Target, a DUF306 domain-containing protein from Cellvibrio: MNTRFLLYITIGLMSLTGCAHKNTSTAELVNTYWKLVEIKGTAVAVSDNQREPHMVLNAEQRVAGSDGCNRLMGGYQLSGDSLQFTQMASTRMACLQGASQADLIGVTLPQTARYAIQGEQLELRDASGAIIARFKAVALP

Starting design, a 66-residue minibinder: SLEDRKKEMLERIKNSPEKRKFYRKFVSGGQKKKDYTDEEFKEALDKYDEEDLDRLQDIFEFFAGQ

The target site combines strand residues, including His54, Val56, Ala64 and Arg71, with loops carrying Asn31 to Tyr33, Arg51, Glu52 and the C-terminal stretch from Val138 to Pro141. The binder meets it mainly with helices 2 and 4. All structures and binding effects here are computed, not measured. Each variant is made from, and compared with, the best design so far, called the template.

## Variant 1: Asp52Ser/Arg55Met

The predicted effect of Asp52Ser/Arg55Met is strongly negative. In the template's helix 4, Asp52 rests against target Pro141, while Arg55 lies on target Tyr33 and Val138 and forms a salt bridge with target Glu52. Methionine cannot supply that charge, but the variant has no reliable pose from which to separate the two swaps.

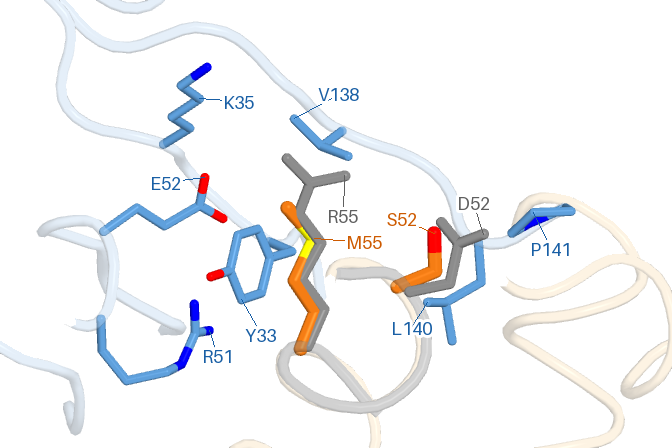
Arg55Met and Asp52Ser laid onto the template's pose near target Tyr33, Glu52 and Pro141, with old side chains gray, new ones orange and target residues blue. Throughout, dashed lines are the polar contacts of just the one model drawn; the text counts only contacts that most of the models share.

## Variant 2: Tyr48Lys/Asp52Val

Tyr48Lys/Asp52Val is predicted to be severely damaging. The binder's loop residue Tyr48 covers target Leu140 and Pro141 and hydrogen-bonds to the proline's backbone. A flexible, charged lysine is plausibly a poor substitute for the ring, though Asp52 touches the same proline and the new pose is too uncertain to interpret.

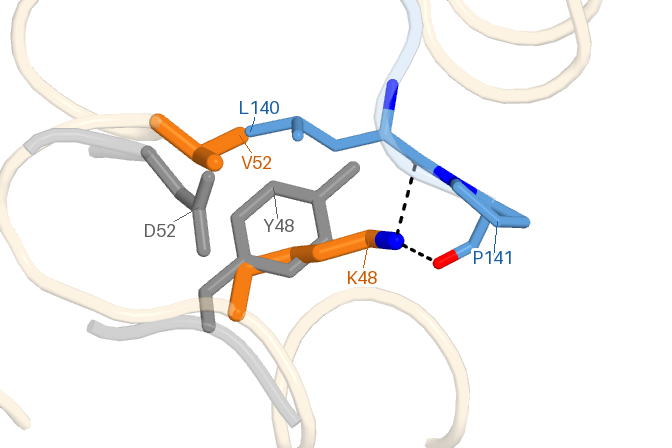
Tyr48Lys and Asp52Val beside target Leu140 and Pro141.

## Variant 3: Phe26Leu/Tyr48Met

For Phe26Leu/Tyr48Met, the predicted effect is strongly negative. Phe26, in binder helix 2, nestles among target Asn31, Thr32, Tyr33, Val56 and Leu140, with a backbone hydrogen bond to Leu140. Leucine retains only Asn31, and Met48 only target Pro141. Both swaps preserve hydrophobic character, so the lost ring shapes may be what matters.

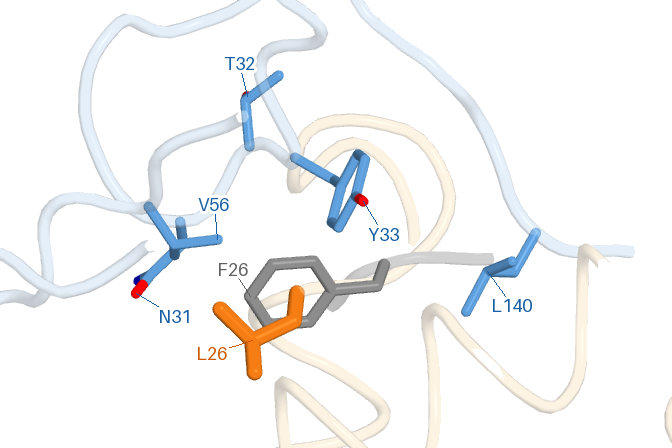
Phe26Leu among target Asn31, Thr32, Tyr33, Val56 and Leu140.

## Variant 4: Ser28Pro/Phe62Tyr

Ser28Pro/Phe62Tyr is predicted to be advantageous. In helix 4, Phe62 lies across target Val56, Asn58, Arg62 and Ala64. Tyrosine keeps Ala64, reaches target His54, Gly65 and Arg71, and hydrogen-bonds to His54 and the Gly65 backbone, so its hydroxyl seems well suited to this polar patch. In the loop after helix 2, Pro28 settles against target Ala139, which serine only grazes. Either swap could contribute, and both enter the template.

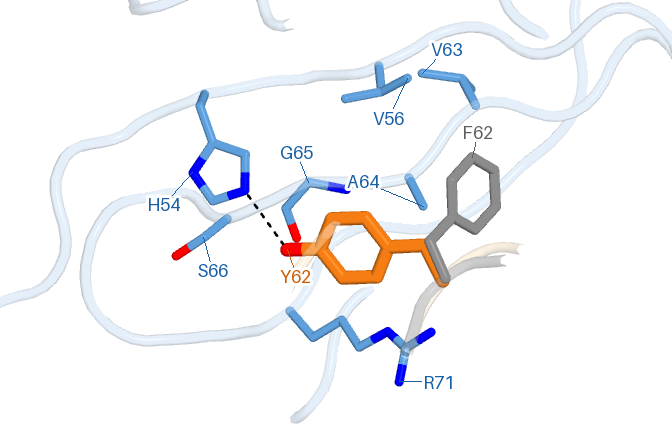
Phe62Tyr near target His54, Val56, Ala64, Gly65 and Arg71.

## Variant 5: Val27Ile/Glu61Asp

Val27Ile/Glu61Asp is predicted to be tolerated, with no clear gain. The larger isoleucine turns a glancing loop contact into packing on target Leu140, while binder residue 61 only brushes target Arg71 with either acid. Neither swap is kept.

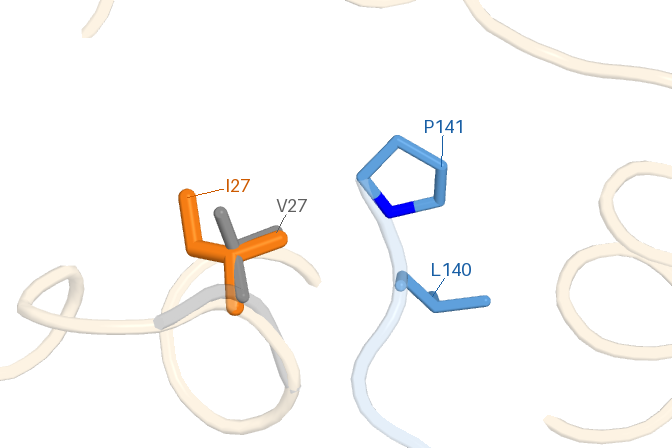
Val27Ile beside target Leu140 and Pro141.

## Variant 6: Gly29Pro/Tyr48Phe

The predicted effect of Gly29Pro/Tyr48Phe is positive. Binder residue 29 has no lasting target contact before or after, although proline may stiffen its loop. Tyr48 already lacks its hydrogen bond in this template, so the hydroxyl may be dispensable; Phe48 stays on target Pro141 while leaving Leu140. Elsewhere, binder Phe26, Lys47 and Tyr62 pick up target Tyr33, Pro141 and Val56, respectively. The credit cannot be divided, and both swaps are carried forward.

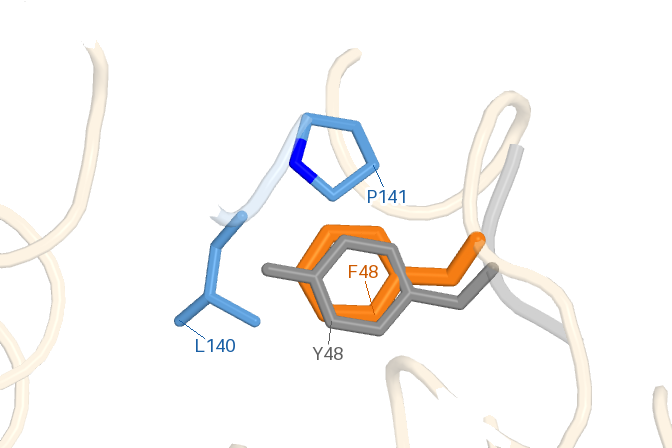
Tyr48Phe beside target Leu140 and Pro141.

## Variant 7: Glu18Lys/Lys25Glu

With Glu18Lys/Lys25Glu, the predicted effect is strongly negative. Both charge reversals are in helix 2, where residue 18 stays clear of the target and residue 25 only skims target Asn31. The pose shifts, however: binder Lys21 finds a salt bridge with target Glu60, and binder Tyr23 loses target Leu140 and Pro141. The swapped residues' own contacts do not explain this.

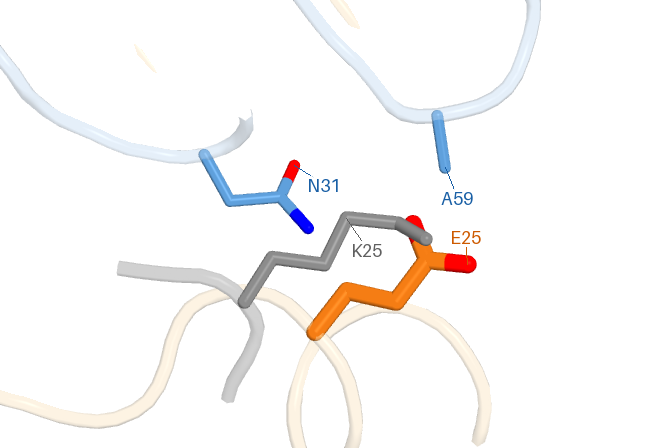
Lys25Glu near target Asn31 and Ala59, with the old binder laid onto the new pose.

## Variant 8: Phe26Leu/Lys47Leu

Phe26Leu/Lys47Leu is predicted to be highly damaging. Leu47, in helix 3, touches target Pro141 just as lysine does. Leu26 again keeps only target Asn31, giving up the surrounding packing and the backbone bond to target Leu140. Seeing the same loss with a different partner swap points toward position 26.

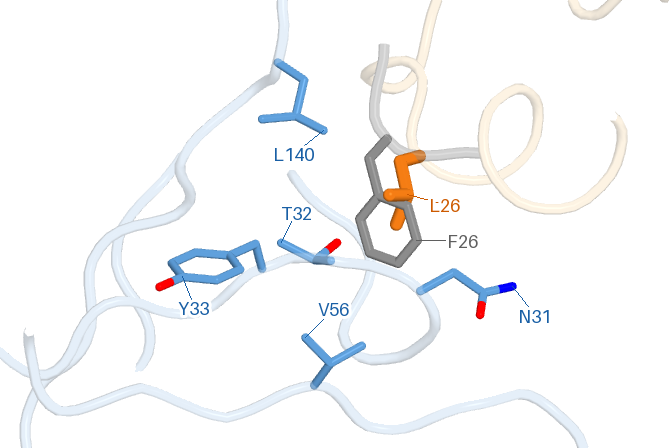
Phe26Leu with target Asn31, Thr32, Tyr33, Val56 and Leu140.

## Variant 9: Gln31Arg/Phe41Tyr

The predicted effect of Gln31Arg/Phe41Tyr is about neutral. Unlike glutamine, Arg31 reaches from its binder loop to hydrogen-bond with the backbone of target Leu140 and Pro141. Residue 41, in helix 3, stays off the target. The new bonds may be offset by packing lost at binder Phe26, Lys47 and Tyr62, and the template stands.

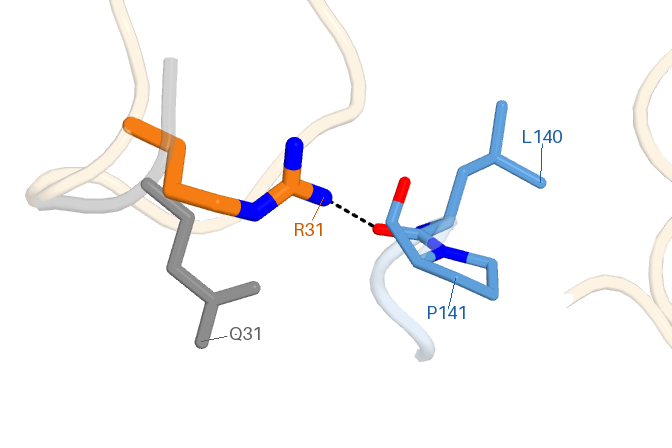
Gln31Arg near target Leu140 and Pro141.

## Variant 10: Lys25Glu/Gln31Arg

Lys25Glu/Gln31Arg has a large negative predicted effect. Glu25 remains marginal at target Asn31, and Arg31 now merely grazes the target's C terminus. Binder Tyr23 loses target Leu140, while Phe26 loses target Tyr33 and its backbone bond. Since Gln31Arg is tolerated in variant 9, Lys25Glu is the likelier cause, perhaps by unsettling its neighbors.

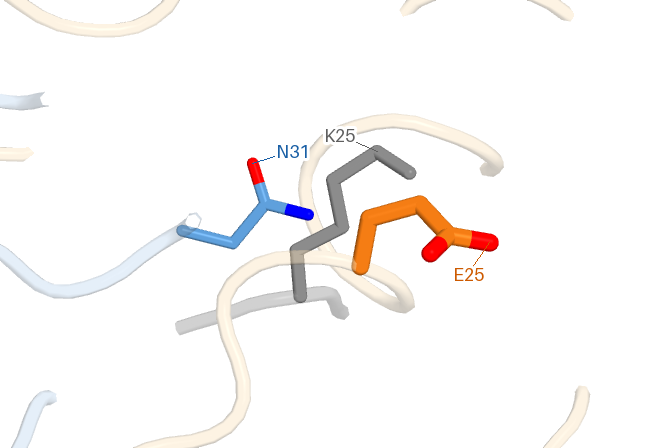
Lys25Glu beside target Asn31.

## Variant 11: Phe26Ile/Ile59Leu

Phe26Ile/Ile59Leu is predicted to be severely damaging. Ile26 makes only faint contact with target Asn31, Tyr33 and Val138, and the backbone bond is gone. Leu59, in helix 4, lies more firmly against target Tyr33 than isoleucine does and adds target Val56. That extra packing apparently cannot replace the broad phenyl ring.

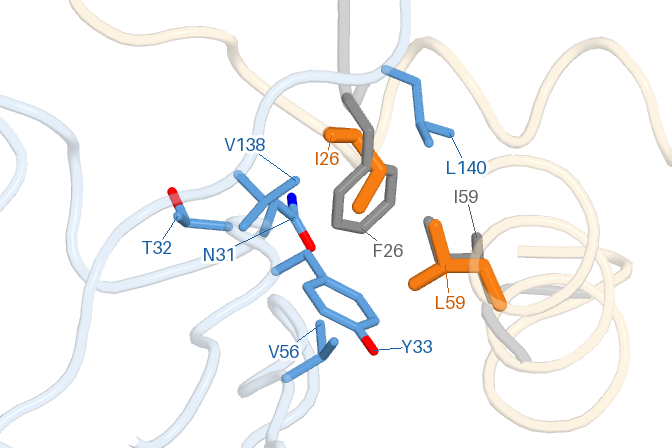
Phe26Ile and Ile59Leu near target Asn31, Tyr33, Val56, Val138 and Leu140.

## Variant 12: Asp58Ile/Gln66Asn

For Asp58Ile/Gln66Asn, the predicted effect is negative. In the template's helix 4, Asp58 forms salt bridges with target Arg51 and Arg71 and hydrogen-bonds to target His54. Isoleucine only rests against Arg51, leaving this basic patch without its acid. That probably matters more than shortening the binder's terminal Gln66, whose contacts with target Asn58 and Glu60 are already tenuous.

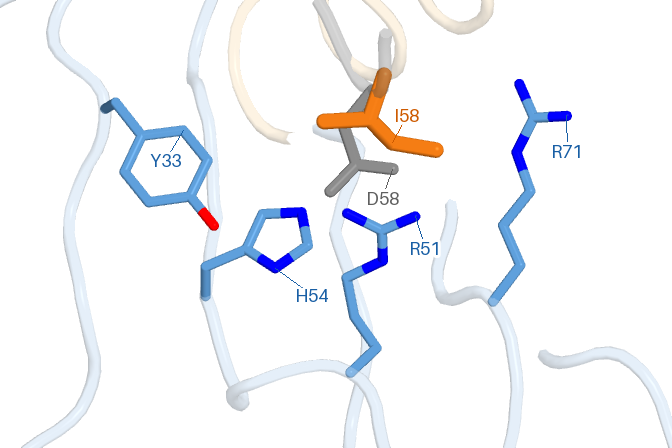
Asp58Ile near target Tyr33, Arg51, His54 and Arg71.

## Variant 13: Leu56Met/Asp58Thr

Leu56Met/Asp58Thr is predicted to be damaging. In helix 4, Met56 preserves leucine's contact with target Leu140. Thr58 hydrogen-bonds to target Arg51 and touches target His54, but cannot form salt bridges. Together with variant 12, this suggests that position 58 needs a negative charge and that polarity alone falls short.

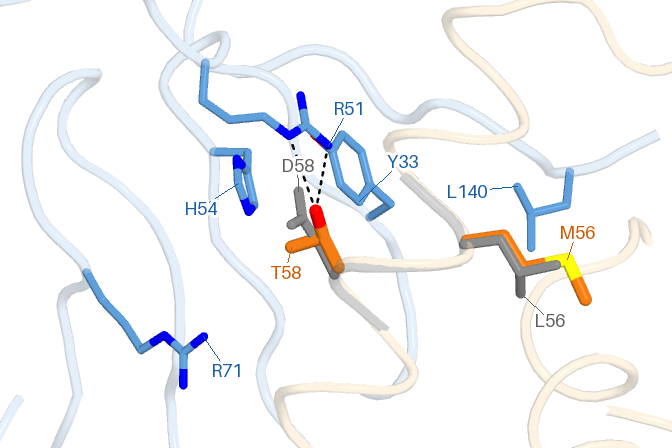
Asp58Thr and Leu56Met with target Arg51, His54, Arg71 and Leu140.

## Variant 14: Phe48Arg/Leu56Phe

The predicted effect of Phe48Arg/Leu56Phe is strongly negative. Arg48 still touches target Pro141, and Phe56 extends from target Leu140 onto that proline. Meanwhile, binder Tyr23 loses both residues and Phe26 loses target Tyr33. Added charge at 48 or added bulk at 56 could be disrupting the fit around the target's tail.

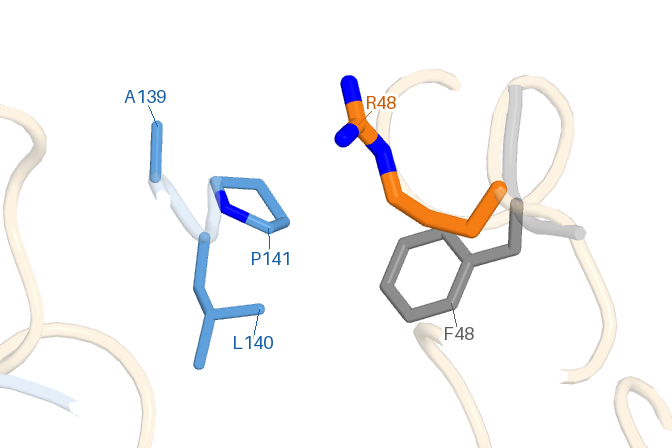
Phe48Arg near target Ala139, Leu140 and Pro141.

## Variant 15: Val27Ile/Arg55Tyr

Val27Ile/Arg55Tyr is predicted to be highly damaging. No dependable pose emerges. Val27Ile is tolerated on an earlier template, so suspicion falls on the loss of Arg55. Like methionine, tyrosine offers surface for target Tyr33 and Val138 but no charge to pair with target Glu52.

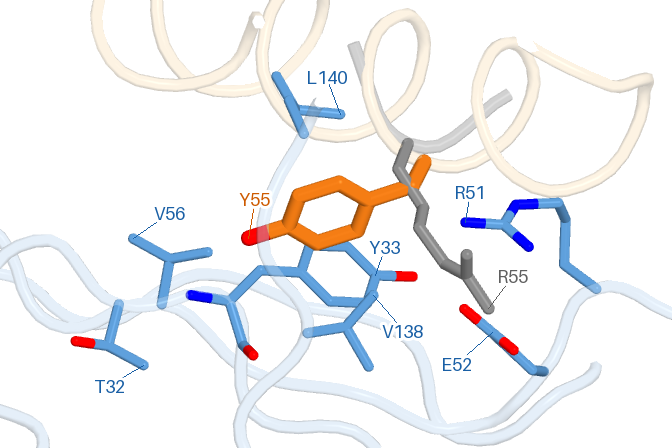
Arg55Tyr laid onto the template's pose near target Tyr33, Arg51, Glu52 and Val138.

## Variant 16: Lys25Glu/Asp54Arg

With Lys25Glu/Asp54Arg, the predicted effect is strongly negative. In helix 4, Asp54 lies against target Arg51, and arginine keeps that contact while bringing like charges together. Glu25 now packs against target Asn31, but binder Tyr23 and Asp58 lose hydrogen bonds to the target. Repulsion is plausible, though Lys25Glu also accompanies large losses without Asp54Arg.

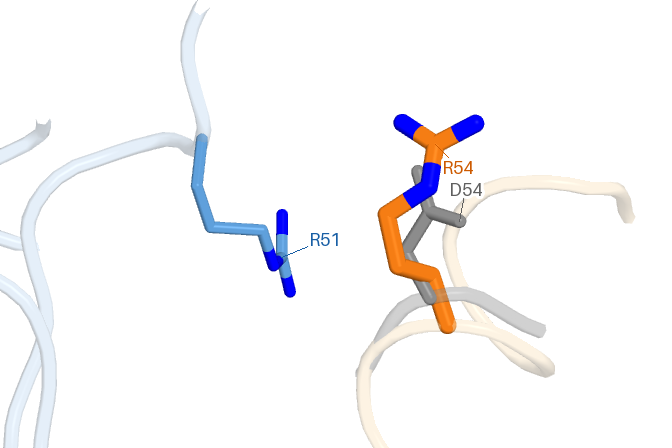
Asp54Arg beside target Arg51.

## What the target wants

The best design is variant 6, which carries Ser28Pro/Gly29Pro/Tyr48Phe/Phe62Tyr. It is predicted to be a large improvement on the start, and its interface is modelled with confidence.

Final design: SLEDRKKEMLERIKNSPEKRKFYRKFVPPGQKKKDYTDEEFKEALDKFDEEDLDRLQDIFEYFAGQ

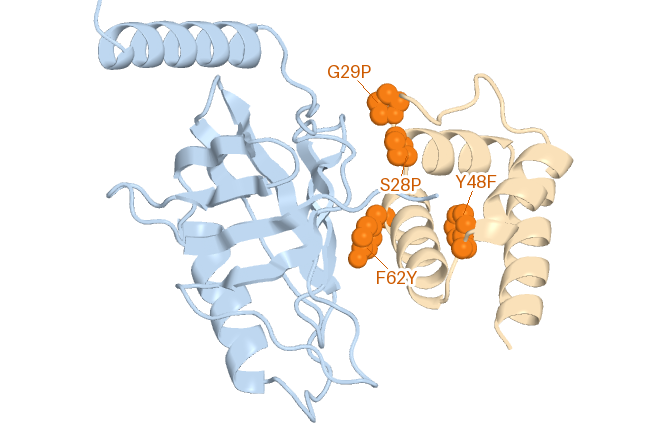
The final complex, with the target pale blue, the binder pale orange and side chains that differ from the start as orange spheres.

The predictions favor a binder that surrounds the target's C-terminal Leu140 and Pro141 with largely nonpolar packing. That means phenylalanine at 26, which also reaches target Tyr33 and Val56, and an aromatic ring at 48, supported by Tyr23 and Leu56. Prolines at 28 and 29 suit the adjoining binder loop, although neither is tested alone.

Along helix 4, they favor chemistry matched to the target's polar groups: Arg55 for target Glu52, Asp58 for target Arg51 and Arg71, and Tyr62 to hydrogen-bond with target His54, Gly65 and Arg71. Beside these, binder Phe63 covers target Val56 and Asn58.

Because the swaps come in pairs, the warnings are inferences. The predictions disfavor leucine or isoleucine at binder position 26, nonaromatic residues at 48, removal of the charge at 55 or 58, and possibly a positive charge at 54. They also argue against glutamate at 25, even though that position lies at the edge of the interface.